The target was a YbhB/YbcL family Raf kinase inhibitor-like protein.

Target sequence: MSAFELTSPAFDHDDELPERFTQDGTDVSPPIRWSGVPDGTAELVLIAENRDADEGVVTHWVVYGILPEETSELPEDMGDQALVQAETFELCQGLNEFDNSGYTGPLPLDERGRHRMFFRLFALDVVLDVPPGITRMELKKAAEGHIIGTAEMVGLA

Starting minibinder sequence: MDLTRAELIADFREHPERYPGPKSTPEERKANRAAAMTGGPFVGETEEQRQAMLARFRENARDIQ

Backbone model:
Amino acid sequence: MSAFELTSPAFDHDDELPERFTQDGTDVSPPIRWSGVPDGTAELVLIAENRDADEGVVTHWVVYGILPEETSELPEDMGDQALVQAETFELCQGLNEFDNSGYTGPLPLDERGRHRMFFRLFALDVVLDVPPGITRMELKKAAEGHIIGTAEMVGLA
Amino acid sequence: MDLTRAELIADFREHPERYPGPKSTPEERKANRAAAMTGGPFVGETEEQRQAMLARFRENARDIQ
């Protein structure tokens, strides 16, 4: 049984987040891959968040409705639509803290040290019956009690 | 909840107007991204809206259970 792992073909864990995934660049979502999904997983949820802001945790990306039988990866540049329809998978993006149904990258800091952008993948033992475009709070409420595994990686910006 | 994931996706596809999307323009979102990283007010944001945003940031520190 392999471990539940989250990786990116574009950057290594704890390395600098490439500029195109930040507000200094084109600000597109990074490619994400996972493996070792726990037995019993019906849905995956991915959240990108900055946990280092003084004000608290800022949500940069909410992805849900990921069915593990459809895909083991997200391509670069998922776009800004609440419903994502690709050739082999269909999934949802929720509202992030920037009023965007998609990914919004960090603004790199030059004097205060870089913040950690956490990409966190949650394995749920049920499929969530929620529409595209919900908030993180709505997603958290729906997922409560259903998490059976987690994986994460970090990019610095 | 009366509808399944598949039924909600299908309804969204056929009737996107039933599901509110982002309330800001792309230009406002770009300005708001810069302000959010510094903790300052967003373009067009009232103090009440800013305080609600900060409350969400604190709540997010609690993990999804």

All structures and binding effects were computed rather than measured.

Once arginine 5 to glutamate, lysine 23 to glutamate and glutamine 65 to lysine were introduced, binding was expected to fall far below that of the starting design. The binder's Arg5 had hydrogen-bonded to the backbone of target Gly65 and Glu90, and its Lys23 backbone to target Asp99. New negative charges near these acidic residues may have been unfavorable, but the variant could not be placed reliably.

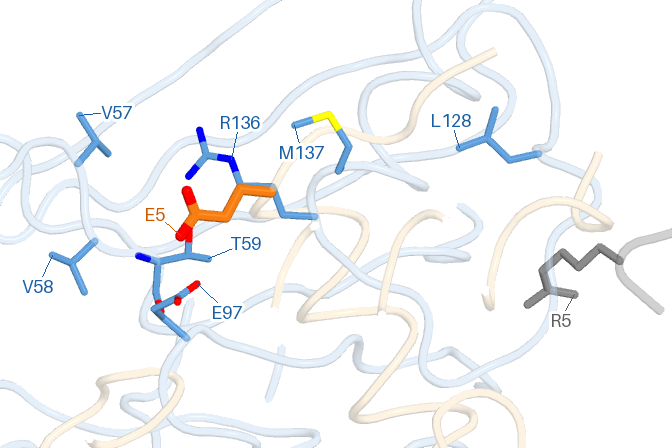
Arginine 5 to glutamate, overlaid on the earlier pose, with the old side chain gray, the new one orange and target residues, including Val57, Glu97 and Leu128, blue. In every panel, a dashed line is a polar contact in that particular model; some don't hold up in repeat predictions, and the text doesn't count them.

Where lysine 23 to asparagine and serine 24 to alanine were made, predicted affinity slipped below that of the starting design, still the current lead. Both original residues had hydrogen-bonded to target Asp99. Losing the serine hydroxyl was a plausible cause, though the variant's pose was too uncertain to tell.

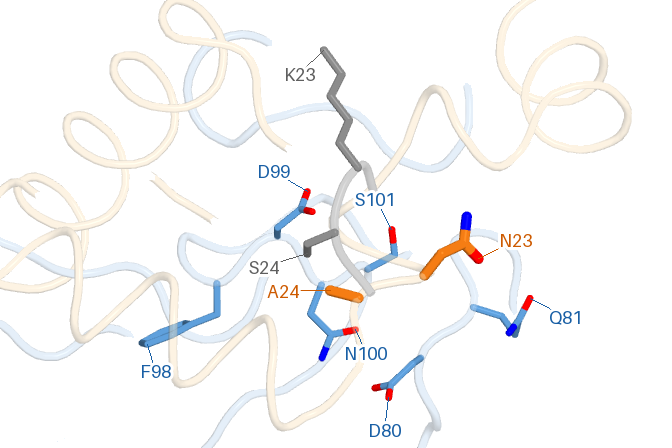
Lysine 23 to asparagine and serine 24 to alanine, overlaid on the earlier pose near target Phe98, Asp99 and Asn100.

The glutamine 65 to tryptophan variant showed essentially no change in predicted affinity and was set aside. Glutamine had only grazed the target, whereas tryptophan lay against a largely hydrophobic patch including Ile47, Phe122 and Leu139. Losses elsewhere, including the salt bridge from binder Glu59 to target Lys140, may have offset that packing.

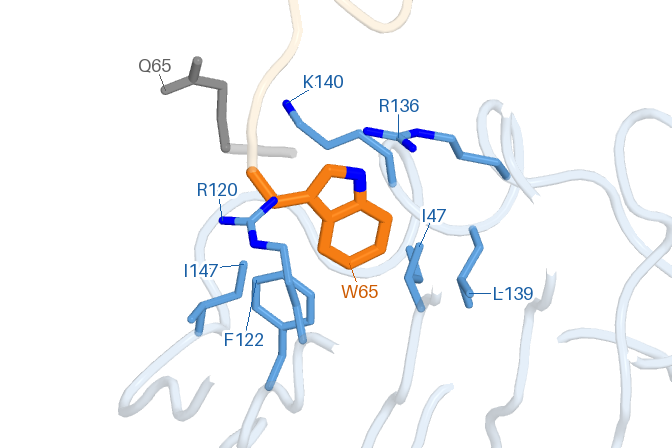
Glutamine 65 to tryptophan in the new pose, with target Ile47, Phe122 and Leu139.

When phenylalanine 57 to serine was put into the binder, modelled affinity fell. The ring had rested against target Glu55, Gly56, Val57, Val58 and Glu97, while serine held no lasting contact. Binder Asn60 also lost its hydrogen bond to the target's Val57 backbone, suggesting that the ring helped seat this part of the third helix.

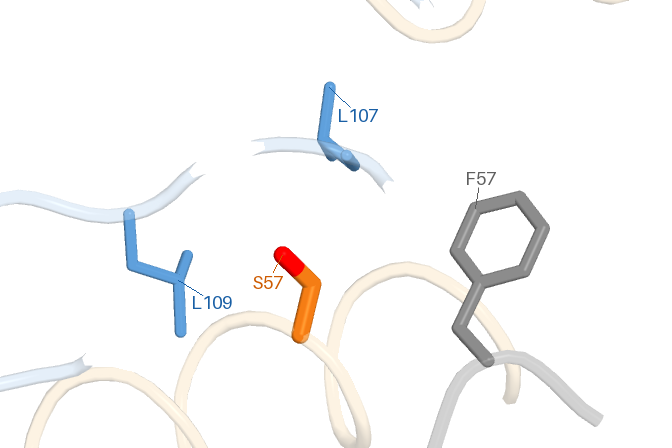
Phenylalanine 57 to serine in the new pose, with target Leu107 and Leu109.

For phenylalanine 12 to tyrosine, methionine 53 to arginine and alanine 61 to lysine together, predicted affinity improved, making this variant the current lead. Tyr12 kept the packing against target Leu83 and Pro132, and Arg53 touched target Glu97 less than methionine had. Lys61 packed against target Val57 and made a backbone hydrogen bond to Arg51, both of which alanine had only brushed. No single mutation could be credited.

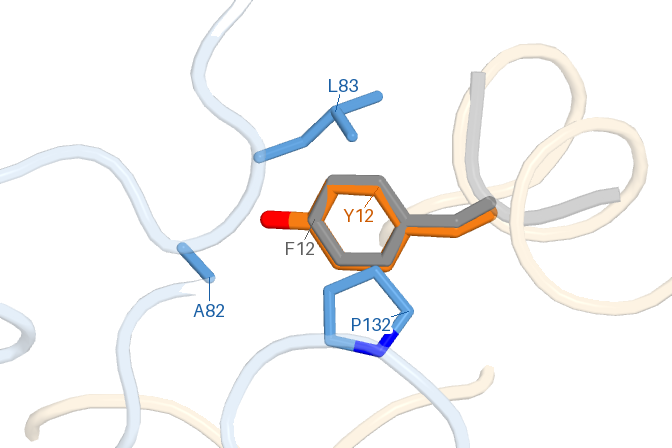
Phenylalanine 12 to tyrosine, with target Ala82, Leu83 and Pro132.

Once lysine 23 to threonine was added, binding was expected to increase over the current lead, and the mutation was carried forward. Threonine kept the backbone hydrogen bond to target Asp99 and added one from its side chain. A short hydroxyl donor appeared to suit this carboxylate, even though binder Lys61 lost its bond to target Arg51.

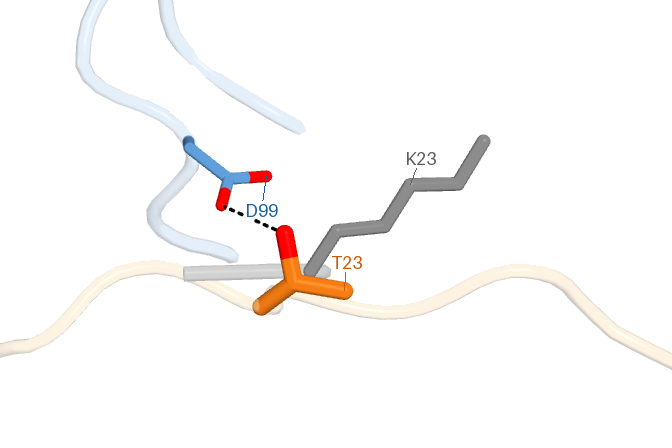
Lysine 23 to threonine, with target Asp99.

Where lysine 30 to phenylalanine, arginine 58 to asparagine and isoleucine 64 to tyrosine were combined, computed affinity dropped. Phe30 gave up lysine's contact with target Gln23, and position 58 remained peripheral. Ile64 had nestled against target Phe122, Lys140 and Ile147, but tyrosine only skimmed Arg136 and Lys140. Its hydroxyl may have suited the hydrophobic patch poorly, although that mutation was not tested alone.

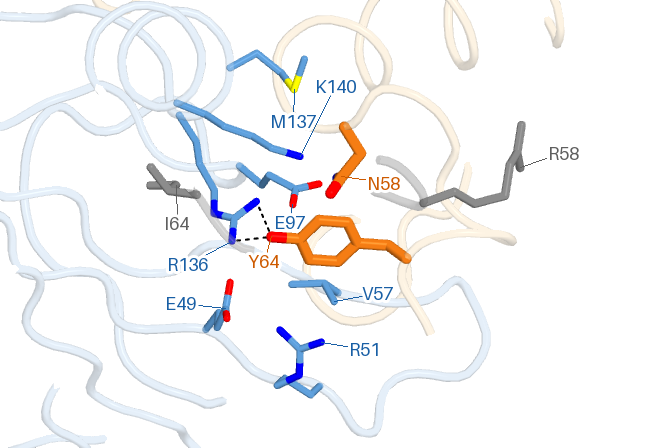
Isoleucine 64 to tyrosine and arginine 58 to asparagine in the new pose, with target Arg136, Met137 and Lys140.

The serine 24 to alanine variant showed a large loss in predicted affinity. Alanine retained the packing and backbone hydrogen bond with target Asp99 but could not supply the side-chain bond. The binder's second helix also lost contacts with target Gln23, Val58 and Gly105, so the hydroxyl probably helped position more than its own loop.

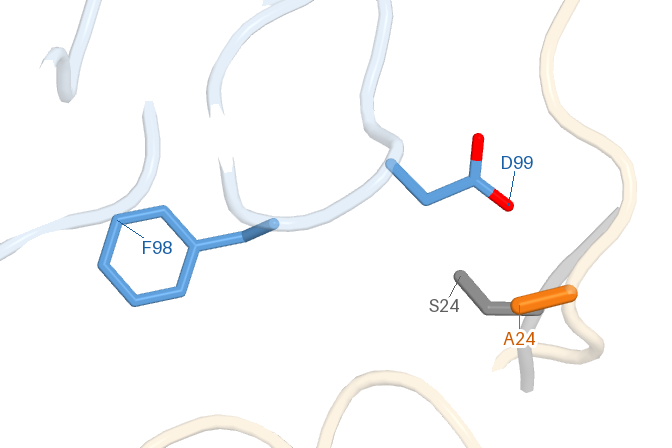
Serine 24 to alanine, with target Phe98 and Asp99.

When lysine 30 to serine and asparagine 60 to glutamate were put in, modelled affinity fell sharply. Lys30 had touched target Gln23, and Asn60 had hydrogen-bonded to target Thr59, Arg136 and the Val57 backbone. Neither replacement stayed in contact. An amide both donates and accepts hydrogen bonds, whereas the longer, charged glutamate only accepts, which may explain part of the loss.

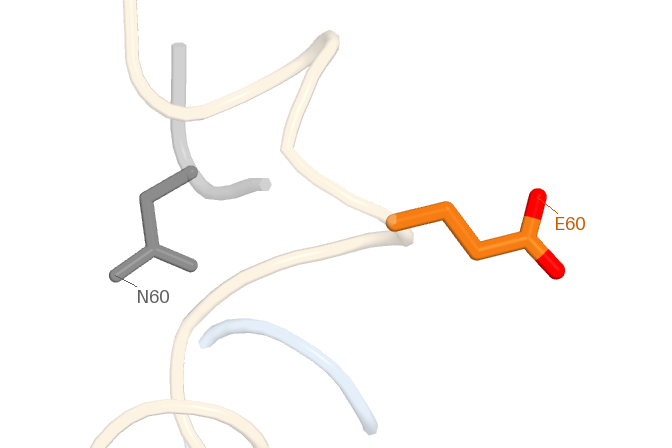
Asparagine 60 to glutamate, with the old binder overlaid on the new pose.

For lysine 61 to alanine with isoleucine 64 to phenylalanine, predicted affinity improved, and this variant became the current lead. Restoring Ala61 loosened the contact with target Val57. Phe64 kept isoleucine's partners, target Phe122, Lys140 and Ile147, and also reached Ile47 and Leu139. A larger nonpolar ring plausibly filled this patch better, though the two mutations were not separated.

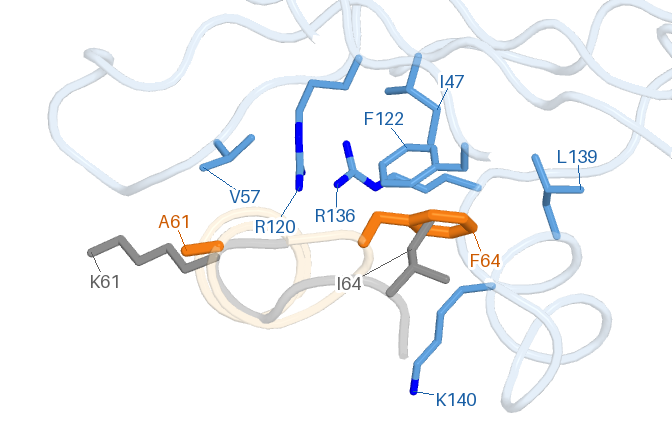
Isoleucine 64 to phenylalanine and lysine 61 to alanine, with target Ile47, Val57, Phe122 and Leu139.

Once serine 24 to alanine was tried in this new background, binding was again expected to decrease steeply. Here the serine side chain had hydrogen-bonded to the backbone of target Phe98 and Asp99. Those bonds vanished, as did the salt bridge from binder Arg33 to target Asp27, reinforcing the idea that the hydroxyl organized the surrounding interface.

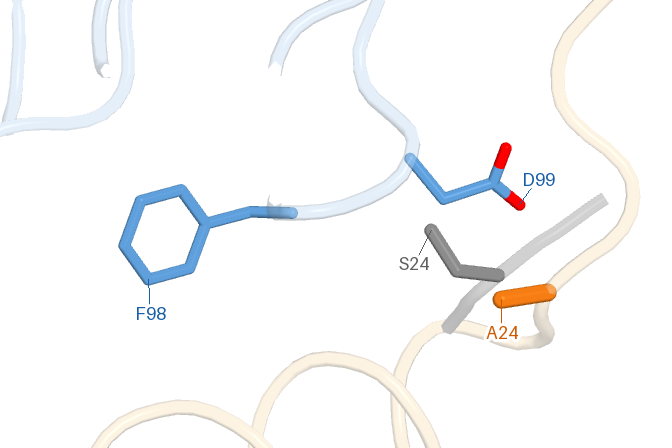
Serine 24 to alanine, beside target Phe98 and Asp99.

Where methionine 37 to glutamate and asparagine 60 to aspartate were made, computed affinity plunged. Glu37 traded methionine's contacts with target Ala53, Asp54 and His115 for hydrogen bonds to Asn50 and His60 and packing against Phe98. Asp60 lost asparagine's hydrogen bonds and brought a negative charge near target Glu97. Since aspartate matches asparagine in size, the trouble with acids here seemed to go beyond length.

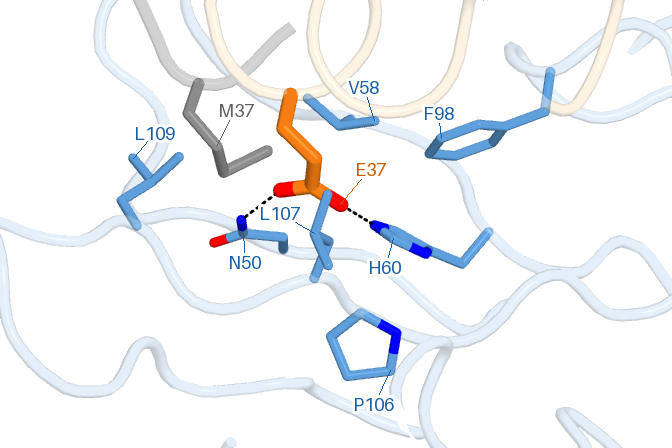
Methionine 37 to glutamate, with target Asn50, His60 and Phe98.

The variant pairing glycine 21 to valine with leucine 54 to asparagine showed a gain in predicted affinity and became the current lead. Position 21 had no persistent target contact before or after, and Asn54 lay against target Glu55 as leucine had. The contacts did not explain the gain.

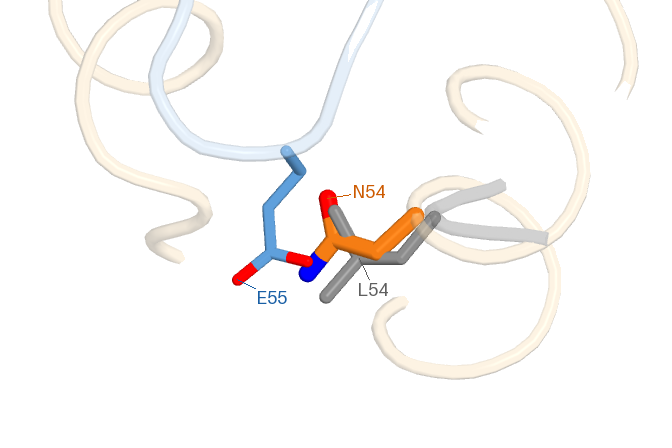
Leucine 54 to asparagine, with target Glu55.

When alanine 34 to valine and phenylalanine 42 to histidine were put in, modelled affinity fell a long way. Position 34 still only brushed target Leu107. Phe42 had packed against target Glu97 and Phe98, but histidine kept only Glu97, and binder Asn32 also lost Phe98. Poorer coverage of that aromatic ring may have contributed.

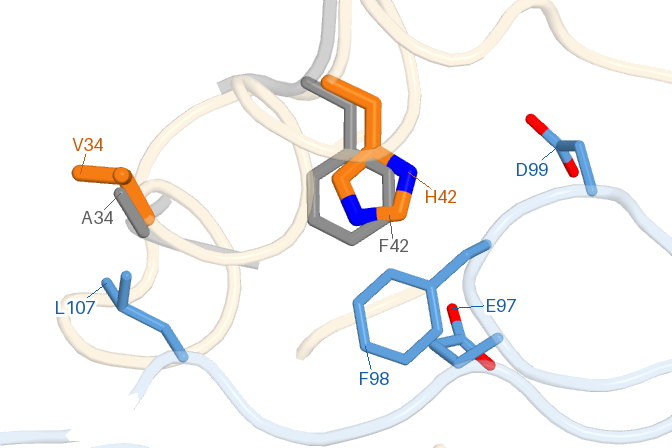
Phenylalanine 42 to histidine and alanine 34 to valine, with target Glu97, Phe98 and Leu107.

For isoleucine 9 to asparagine, asparagine 32 to tryptophan and phenylalanine 64 to isoleucine, predicted affinity was compromised. In the first helix, Asn9 exchanged packing against target Glu90 and Cys92 for a hydrogen bond to Glu90. Trp32 kept target Phe98 and added Asp99, while Ile64 no longer reached target Ile47, Phe122 or Leu139. Thinner hydrophobic packing at both ends of the binder was a likely cause.

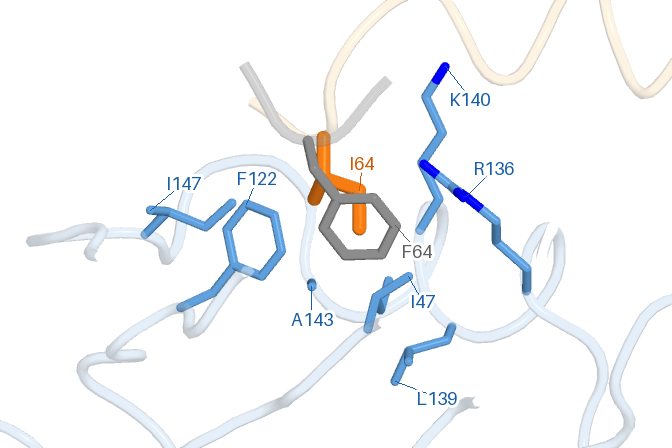
Phenylalanine 64 to isoleucine, with target Ile47, Phe122, Leu139 and Ile147.

Once tyrosine 19 to phenylalanine and arginine 53 to leucine were introduced, binding was expected to be far weaker than that of the current lead. Tyr19 had rested on target Pro131, and Arg53 on target Glu97. Both mutations removed polar groups, but without a dependable pose the cause remained unresolved.

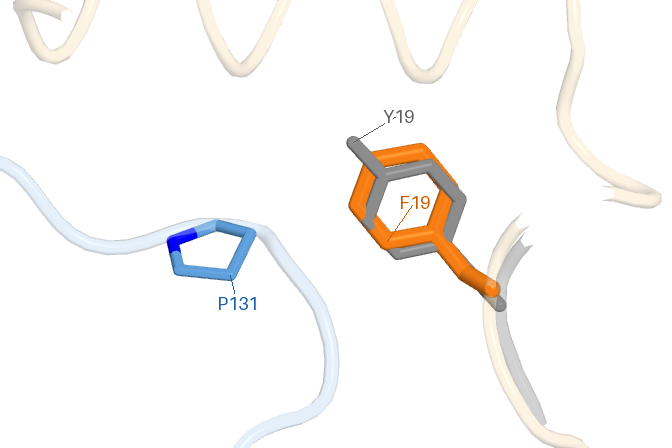
Tyrosine 19 to phenylalanine, with target Pro131.

Where arginine 5 to glycine and arginine 58 to histidine were made, computed affinity declined. Gly5 kept the backbone hydrogen bond to target Asp129 but lost arginine's bonds to Gly65 and Glu90 and its packing against Leu67 and Val127. His58 replaced a salt bridge to target Glu55 with a bond between backbones. Either loss could have mattered.

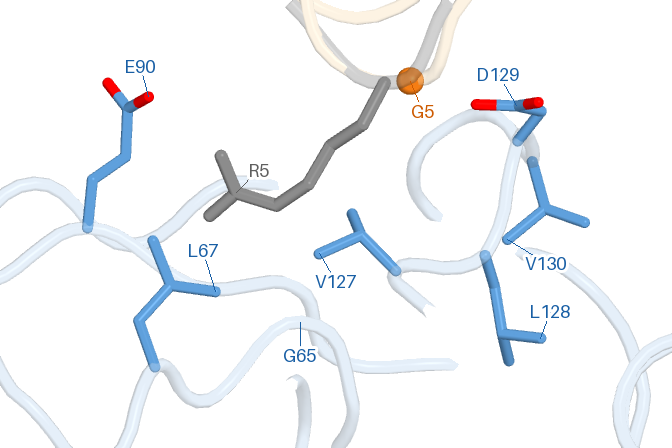
Arginine 5 to glycine, with target Gly65, Leu67, Glu90 and Asp129.

The variant combining leucine 3 to tyrosine and threonine 38 to isoleucine showed no appreciable change in predicted affinity and was not kept. Before and after, position 3 only grazed target Asp129, and position 38 target Asp54. Such marginal contacts presumably left little to gain or lose.

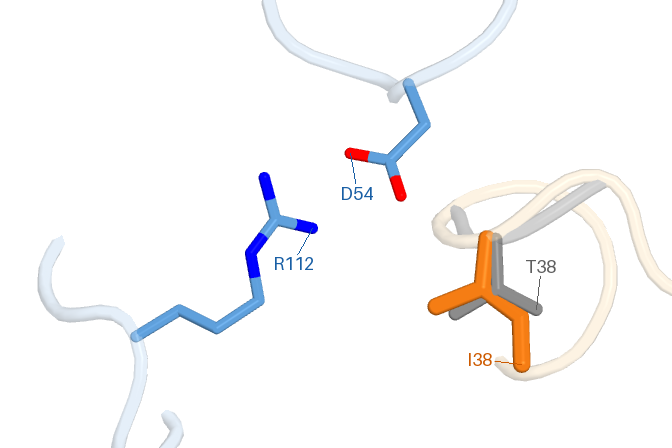
Threonine 38 to isoleucine, with target Asp54 and Arg112.

When phenylalanine 57 to tyrosine was put into the binder, modelled affinity held about level, and the current lead stood. Tyrosine reproduced the packing along target Glu55 to Val58 and against Glu97, as well as the backbone bond to Val57. Together with the serine result, this suggested that the ring mattered and an added hydroxyl was tolerated.

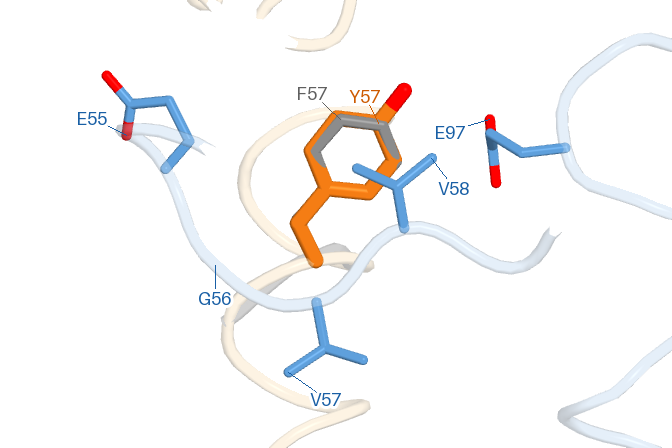
Phenylalanine 57 to tyrosine, with target Glu55, Gly56, Val57, Val58 and Glu97.

The best design overall carried phenylalanine 12 to tyrosine, glycine 21 to valine, lysine 23 to threonine, methionine 53 to arginine, leucine 54 to asparagine and isoleucine 64 to phenylalanine. It was predicted to bind far better than the starting design, with a confidently modelled interface.

Final sequence: MDLTRAELIADYREHPERYPVPTSTPEERKANRAAAMTGGPFVGETEEQRQARNARFRENARDFQ

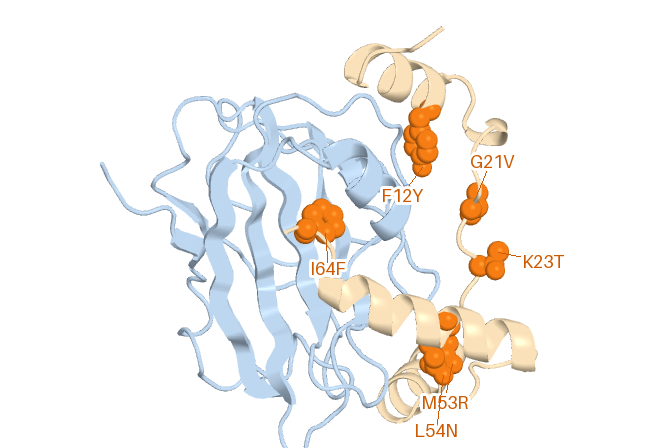
The final complex, with the target pale blue, the binder pale orange and side chains that differ from the start as orange spheres.

The predictions most clearly favored small hydroxyl side chains at binder positions 23 and 24, beside target Asp99, and an aromatic ring at 57, against target Glu55 to Val58. Each preference rested on single mutations. Combined mutations pointed less directly to phenylalanine at binder position 64 for the hydrophobic patch around target Phe122, a neutral amide at 60 for target Val57, Thr59 and Arg136, and phenylalanine at 42 for target Phe98. The favored model also retained binder Arg5 and Ile9 near target Glu90, and salt bridges from binder Arg33 and Arg58 to target Asp27 and Glu55.

The predictions argued against removing the hydroxyl at binder position 24 or the ring at 57 and, more tentatively, against acids at 5 or 60, histidine at 42 and tyrosine at 64. Extra bulk at positions 3, 38 and 65 brought no predicted benefit.